# Side-chain changes in a minibinder designed against a bacterial S4 domain protein

The target is a bacterial RNA-binding S4 domain-containing protein, or possibly one domain of it. The site combines a helix bearing charged and nonpolar side chains, nearby loop and strand residues, and a C-terminal tail rich in proline and acidic residues.

Target sequence: MRLDKFLQVSGLIKRRVLANEACRRGLVKVNGQLAKPTRELQPGDEVALDLPRRDVAVRIRQALPDRPFSKVQRADYVEVLRDLPRAGPPDDPDGESW

Starting design, an 84-residue minibinder with three helices: SPEEEEAFLKGFHKEVMKAIREARKLLKENEGKESEEIEKQKNKMMDEFEVYLDQINEYKEKYPKYEEILQNLYDEVILIMRYL

Predicted complex (target, then binder):
């Protein structure tokens, strides 16, 4: 399964555009290496995410289904290695002029 | 005309920044709360922001003079979407 699809179907990143942007910005690593959204994932791969609200790392347990799976089913497919909260949303932008 | 282009893009930029501020307000008002109604509101905002991202990319190509300010706006939209 492609990395960007995995991020969406696992529920780690809600939208595919955000998954692609996270990869482009260097916020996603596979086995400690920066990864493109097209990277094919395998069982045993470790995916680390630098998200605004969460520092998350997971390991793929087994072959992933082609469809979204529920929060209850996630434990069958991924192992959470860490899930650390971060600060809340940013303050309003200063009156940024055009 | 250049004046019409600038006025159009200024209005668009203001519209997107207003949507960003509304999303930040939603997040602050509902910090630590979970409900189906809040998630529906977030999803609606996410749909609207995806439309804005497509429009920003279109305008970056159409109006190269404004590429930098449009890219900054794109980055602001991506940032708020990551919190929703």

All structures and binding effects described here, however plausible, are computed and not measured. Each step alters the best design so far, called the parent, and is compared with it.

## 1. Met46 and Glu76

With leucine in place of Met46 and arginine in place of Glu76, the model ranks the binder above the parent. Leu46, in helix 2, rests against target Arg15 as methionine does. In helix 3, Glu76 has no stable partner, whereas Arg76 forms a salt bridge with target Asp92 and touches Gly95. A positive charge beside the acidic tail is a plausible source of the gain, but neither change is tested alone. Both are carried forward.

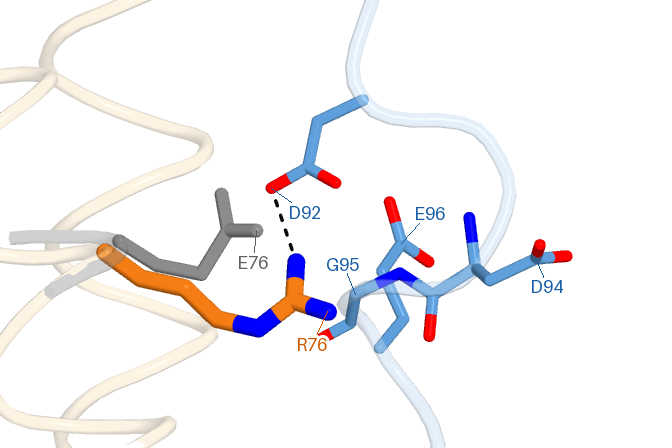
Arginine in place of Glu76 near target Asp92, Asp94, Gly95 and Glu96, with the old side chain gray, the new one orange and target residues blue. Throughout, dashed lines are the polar contacts of just the one model drawn; the text goes by what most predictions agree on, which may be fewer bonds.

## 2. Tyr74

With valine in place of Tyr74, predicted binding comes out far weaker than for the parent. The helix 3 tyrosine lies against target Glu21 and hydrogen bonds to it. Valine, short and without a hydroxyl, makes no lasting target contact, which probably explains much of the drop. Among other shifts, binder Asn43 loses a hydrogen bond to target Arg15, and binder Leu53 leaves target Val17. Tyrosine stays.

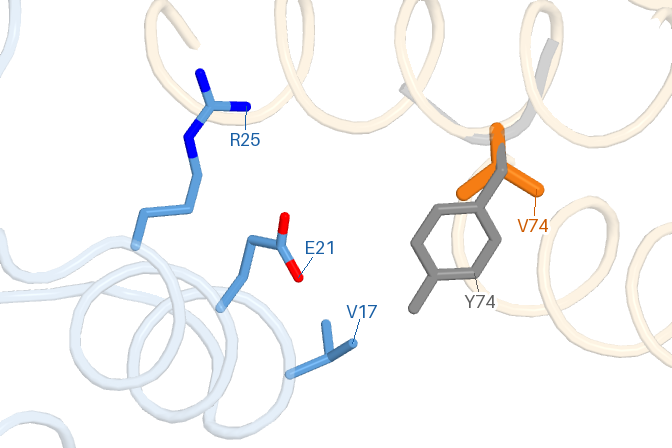
Valine in place of Tyr74, with target Val17, Glu21 and Arg25.

## 3. Glu31

The variant with glutamine in place of Glu31 has a predicted affinity similar to the parent's. This loop glutamate has no steady contact with the target, while the neutral amide reaches target Pro89. The added contact appears to be worth little, and the change is not kept.

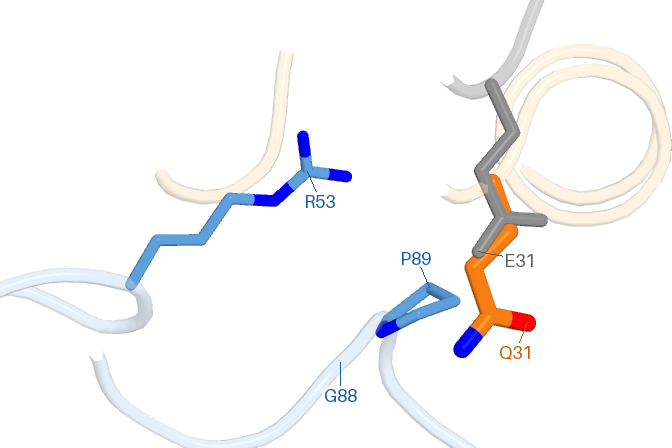
Glutamine in place of Glu31, with target Arg53, Gly88 and Pro89.

## 4. Arg82

The binder receives phenylalanine in place of Arg82, and the computed result is enhanced binding. Near the end of helix 3, arginine hydrogen bonds to the backbone of target Asp50 and touches Pro52. Phenylalanine gives up that bond but settles among target Leu18, Ala22, Leu27, Leu51 and Pro52. This nonpolar patch probably favors an aromatic ring because the ring can cover it without the cost of burying a charge.

Elsewhere, binder Arg24 gains a hydrogen bond to the backbone of target Pro90, binder Leu27 meets target Pro89, and binder Lys42 approaches the like charge of target Arg53. This variant becomes the parent.

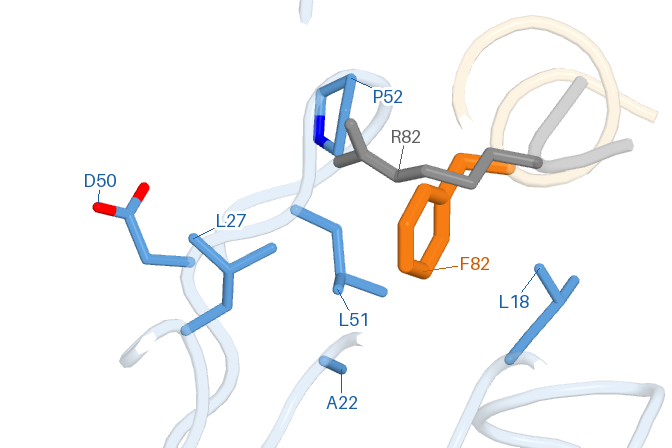
Phenylalanine in place of Arg82, with target Leu18, Ala22, Leu27, Asp50, Leu51 and Pro52.

## 5. Lys14

According to the model, alanine in place of binder Lys14 likely has no effect on binding. Neither residue engages the target from this helix 1 position. Binder Asn43 loses a hydrogen bond to target Arg15 without evident cost. The parent is retained.

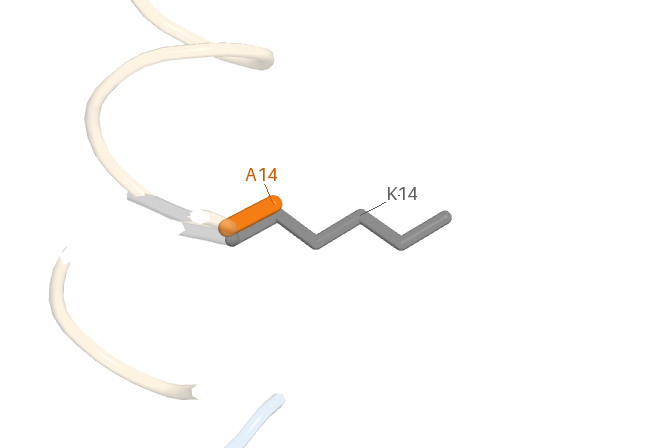
Alanine in place of binder Lys14, with no target residue close enough to draw.

## 6. Ile38

Modelling leucine in place of Ile38 puts the design level with the parent. The two isomers are similarly nonpolar, and neither holds a target contact from this part of helix 2. Isoleucine stays.

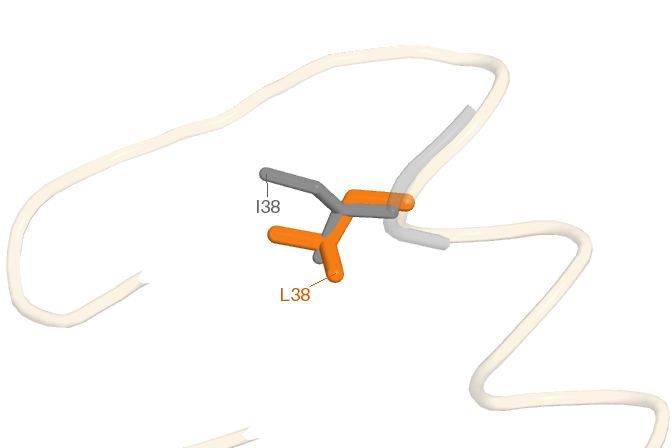
Leucine in place of Ile38, with no target residue close enough to draw.

## 7. Glu34

With lysine in place of Glu34, computed binding is about equal to the parent's. The loop glutamate has no regular partner, and lysine brings a positive charge near target Lys71. Any repulsion seems small, perhaps because both flexible side chains can turn toward water. The change is not adopted.

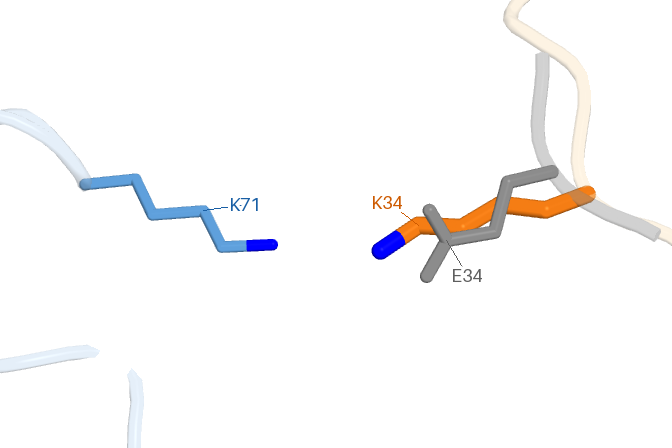
Lysine in place of Glu34, with target Lys71.

## 8. Lys42

For the variant with serine in place of Lys42, expected affinity is similar to the parent's. The helix 2 lysine sits near the positive charges of target Lys14 and Arg53, whereas serine only grazes target Lys14. Removing a like charge might seem helpful, but the result suggests that this one costs little. Lysine remains.

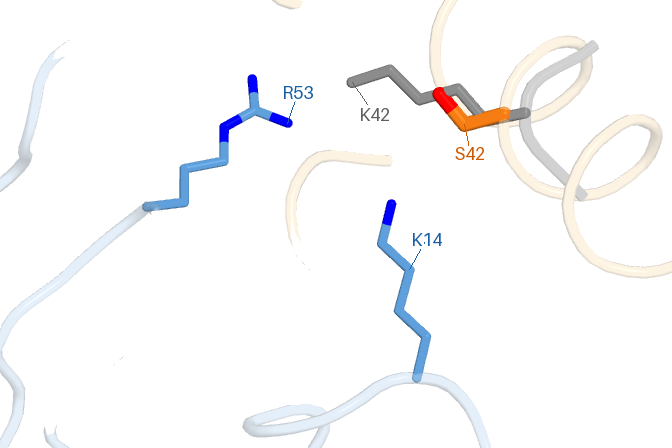
Serine in place of Lys42, with target Lys14 and Arg53.

## 9. Leu9

The binder takes valine in place of Leu9, with no net effect on predicted binding. Both helix 1 side chains touch target Trp98 at the tip of the tail, so the smaller nonpolar group appears sufficient. The parent stands.

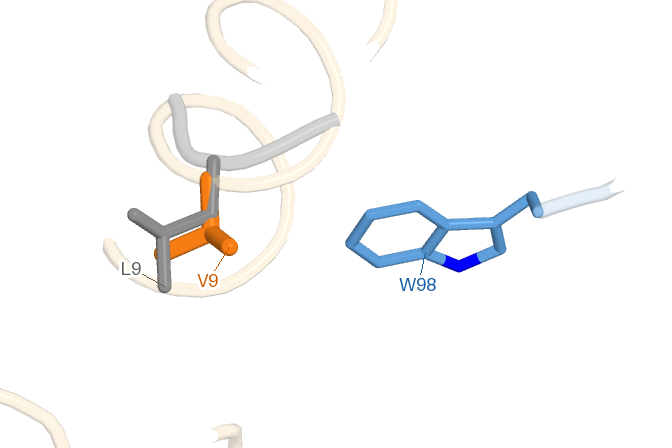
Valine in place of Leu9, with target Trp98.

## 10. Lys14 and Leu27

The model suggests that alanines in place of binder Lys14 and Leu27 leave binding much the same. Position 14 remains out of contact, while shortening position 27, also in helix 1, removes its contact with target Pro89. Binder Arg24 now touches that proline, possibly compensating, but loses its hydrogen bond to target Pro90. Target Lys14 loses both its hydrogen bond with binder Leu84 and the nearby like charge of binder Lys42. Neither change is kept.

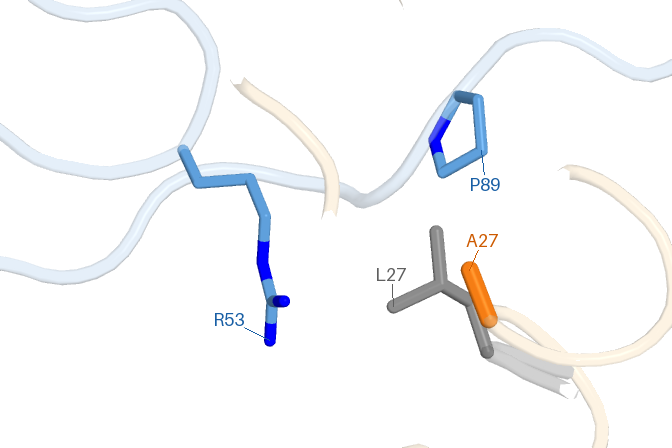
Alanine in place of binder Leu27, with target Arg53 and Pro89.

## 11. Leu27 and Met45

Alanine in place of binder Leu27, together with arginine in place of Met45, is computed to rank level with the parent. Here alanine preserves the contact with target Pro89, and position 45 in helix 2 has no stable target partner before or after. Binder Arg24 and Tyr83 gain contacts with target Pro89 and Pro90 respectively, binder Lys42 moves clear of like charges, and binder Leu79 leaves target Pro52. These shifts may be minor or may cancel. The parent is unchanged.

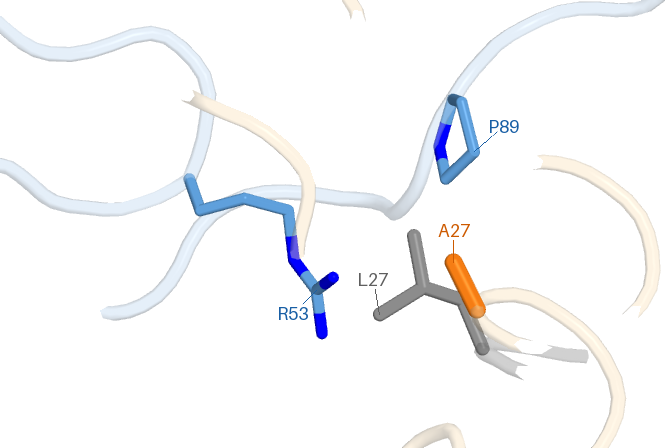
Alanine in place of binder Leu27, shown beside target Arg53 and Pro89.

## 12. Ile78

With lysine in place of Ile78, modelled binding comes out far weaker than for the parent. From helix 3, isoleucine fits against Leu18, Glu21 and Arg25 of the target helix. Lysine retains only Glu21, with which it forms a salt bridge. Binder Phe82 also reaches that glutamate, but binder Glu50 and Leu53 lose target Val17, and binder Asn43 loses a hydrogen bond to target Arg15. The new charge pair apparently cannot replace the close fit of a branched nonpolar side chain. Isoleucine is retained.

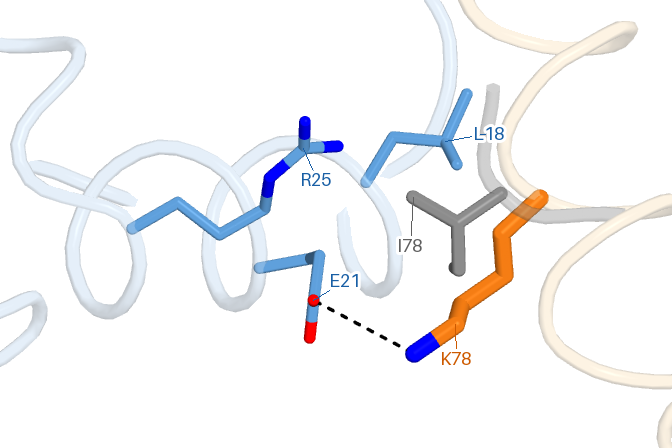
Lysine in place of Ile78, with target Leu18, Glu21 and Arg25.

## 13. Glu34 and Tyr66

A variant with proline in place of Glu34 and glutamine in place of Tyr66 shows predicted affinity close to the parent's. Both positions lie in loops. Position 34 still lacks a target partner, and Gln66 touches target Trp98 as tyrosine does, suggesting that this contact needs no ring. A hydrogen bond from binder Asn43 to target Arg15 again disappears. Neither change goes forward.

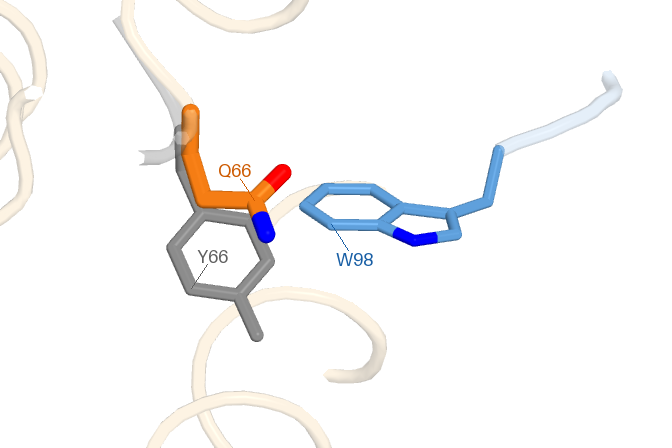
Glutamine in place of Tyr66, with target Trp98.

## 14. Arg24

The binder is given tyrosine in place of Arg24, and no net effect on binding is predicted. The helix 1 arginine hydrogen bonds to the backbone of target Pro90 and touches Asp91 and Asp92. Tyrosine instead lies along target Pro89, Pro90, Asp92 and Pro93. Aromatic rings pair well with prolines, which may offset the lost bond and charge. Arginine stays.

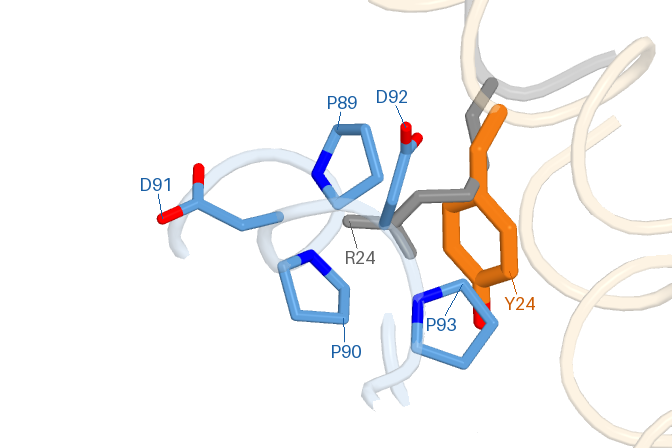
Tyrosine in place of Arg24, with target Pro89, Pro90, Asp91, Asp92 and Pro93.

## 15. Lys10

By the model's account, arginine in place of Lys10 likely leaves binding unchanged. Both long, positive side chains reach from helix 1 to target Trp98. Binder Arg21 gains a salt bridge with target Glu96, and the contacts do not explain why this brings no benefit. The parent is kept.

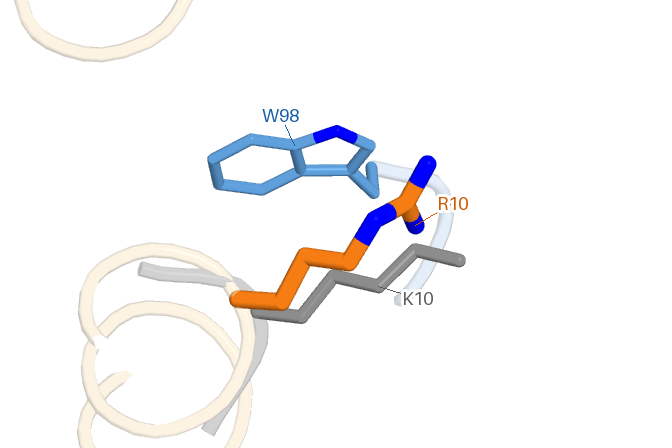
Arginine in place of Lys10, with target Trp98.

## 16. His13

The calculation for tyrosine in place of His13 puts it level with the parent. Either ring leans on target Trp98 from helix 1, so the two seem interchangeable here. Histidine remains.

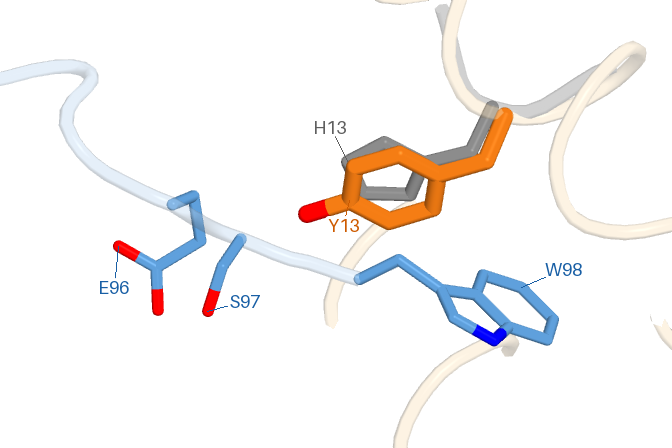
Tyrosine in place of His13, with target Glu96, Ser97 and Trp98.

## 17. Asp47 and Met81

With tyrosine in place of Asp47 and tryptophan in place of Met81, predicted binding is far weaker than for the parent. Asp47, in helix 2, forms a salt bridge with target Arg15, which tyrosine merely brushes. Met81, in helix 3, touches target Leu18, while tryptophan spreads across target Arg15, Val17 and Leu18. Binder Asn43 loses its hydrogen bonding to Arg15, including the backbone bond, although binder Ile80 gains contact with target Pro89.

The missing charge pair, crowding by the bulky indole, or both could be responsible, since the changes are not separated. Both are discarded.

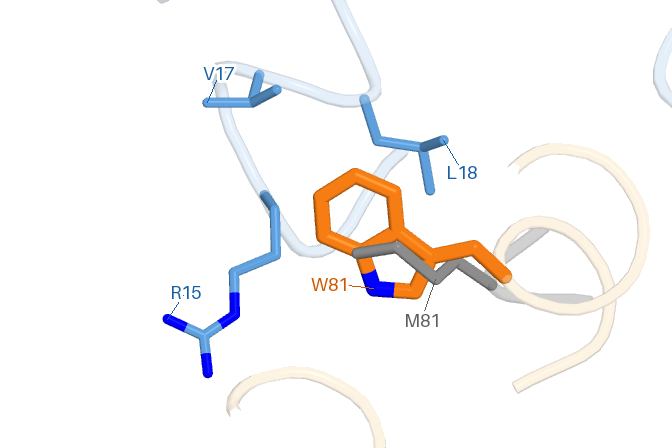
Tryptophan in place of Met81, with target Arg15, Val17 and Leu18.

## 18. Glu34

The variant with serine in place of Glu34 has a computed affinity similar to the parent's. Neither residue holds a target contact, and binder Lys42 moves away from target Arg53 without apparent benefit. Together with the lysine and proline variants, this suggests a tolerant loop position. The parent is retained.

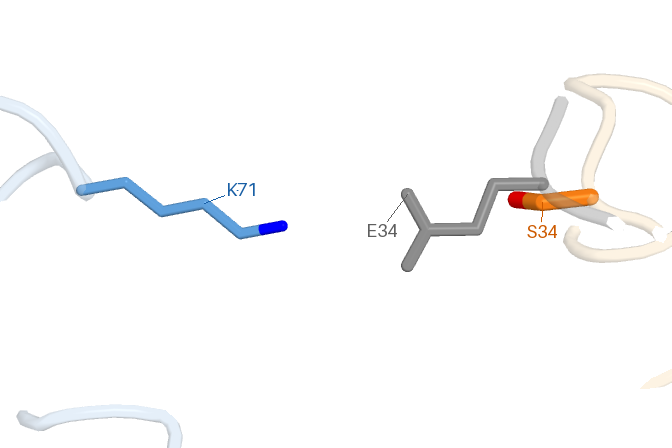
Serine in place of Glu34, with target Lys71.

## The resulting design

The best design overall is that of step 4, carrying Leu46, Arg76 and Phe82. It is predicted to bind far better than the starting design, and its interface is modelled with confidence. In this complex, binder Arg76 still meets the tail, but through a hydrogen bond to the backbone of target Asp94.

Final sequence: SPEEEEAFLKGFHKEVMKAIREARKLLKENEGKESEEIEKQKNKMLDEFEVYLDQINEYKEKYPKYEEILQNLYDRVILIMFYL

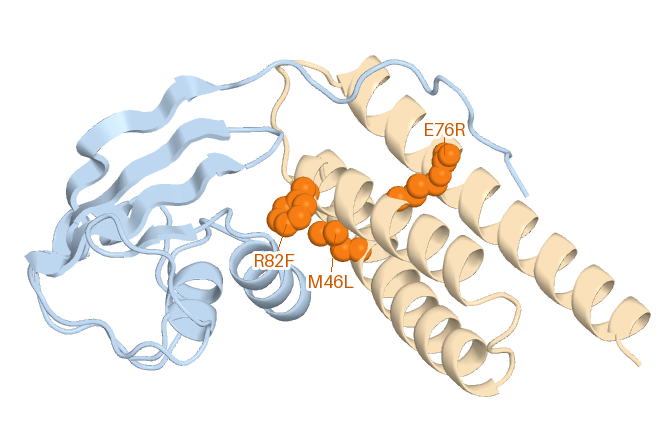
The whole final complex, with the target pale blue, the binder pale orange and side chains that differ from the start as orange spheres.

## What the target favors

The predictions favor a closely fitting, largely nonpolar face on binder helix 3. Position 82 suits an aromatic ring in the patch between target Leu18 and Pro52, position 78 a branched nonpolar side chain against the target helix, and position 74 a tyrosine that reaches and hydrogen bonds to target Glu21.

Around this face, the favored design matches charges: binder Glu39 with target Lys14, binder Asp47 and Glu50 with target Arg15, and binder Asp75 with target Arg25. Most of these pairs are not probed directly. Arginine at position 76, beside the acidic tail, and leucine at position 46 are supported as a pair. The binder positions tested around target Trp98 and the tail prolines accept other side chains without clear gain.

The predictions argue against shortening Tyr74 to valine, placing lysine at position 78 even though it forms a salt bridge, and combining loss of the Asp47 charge with a bulky ring at position 81.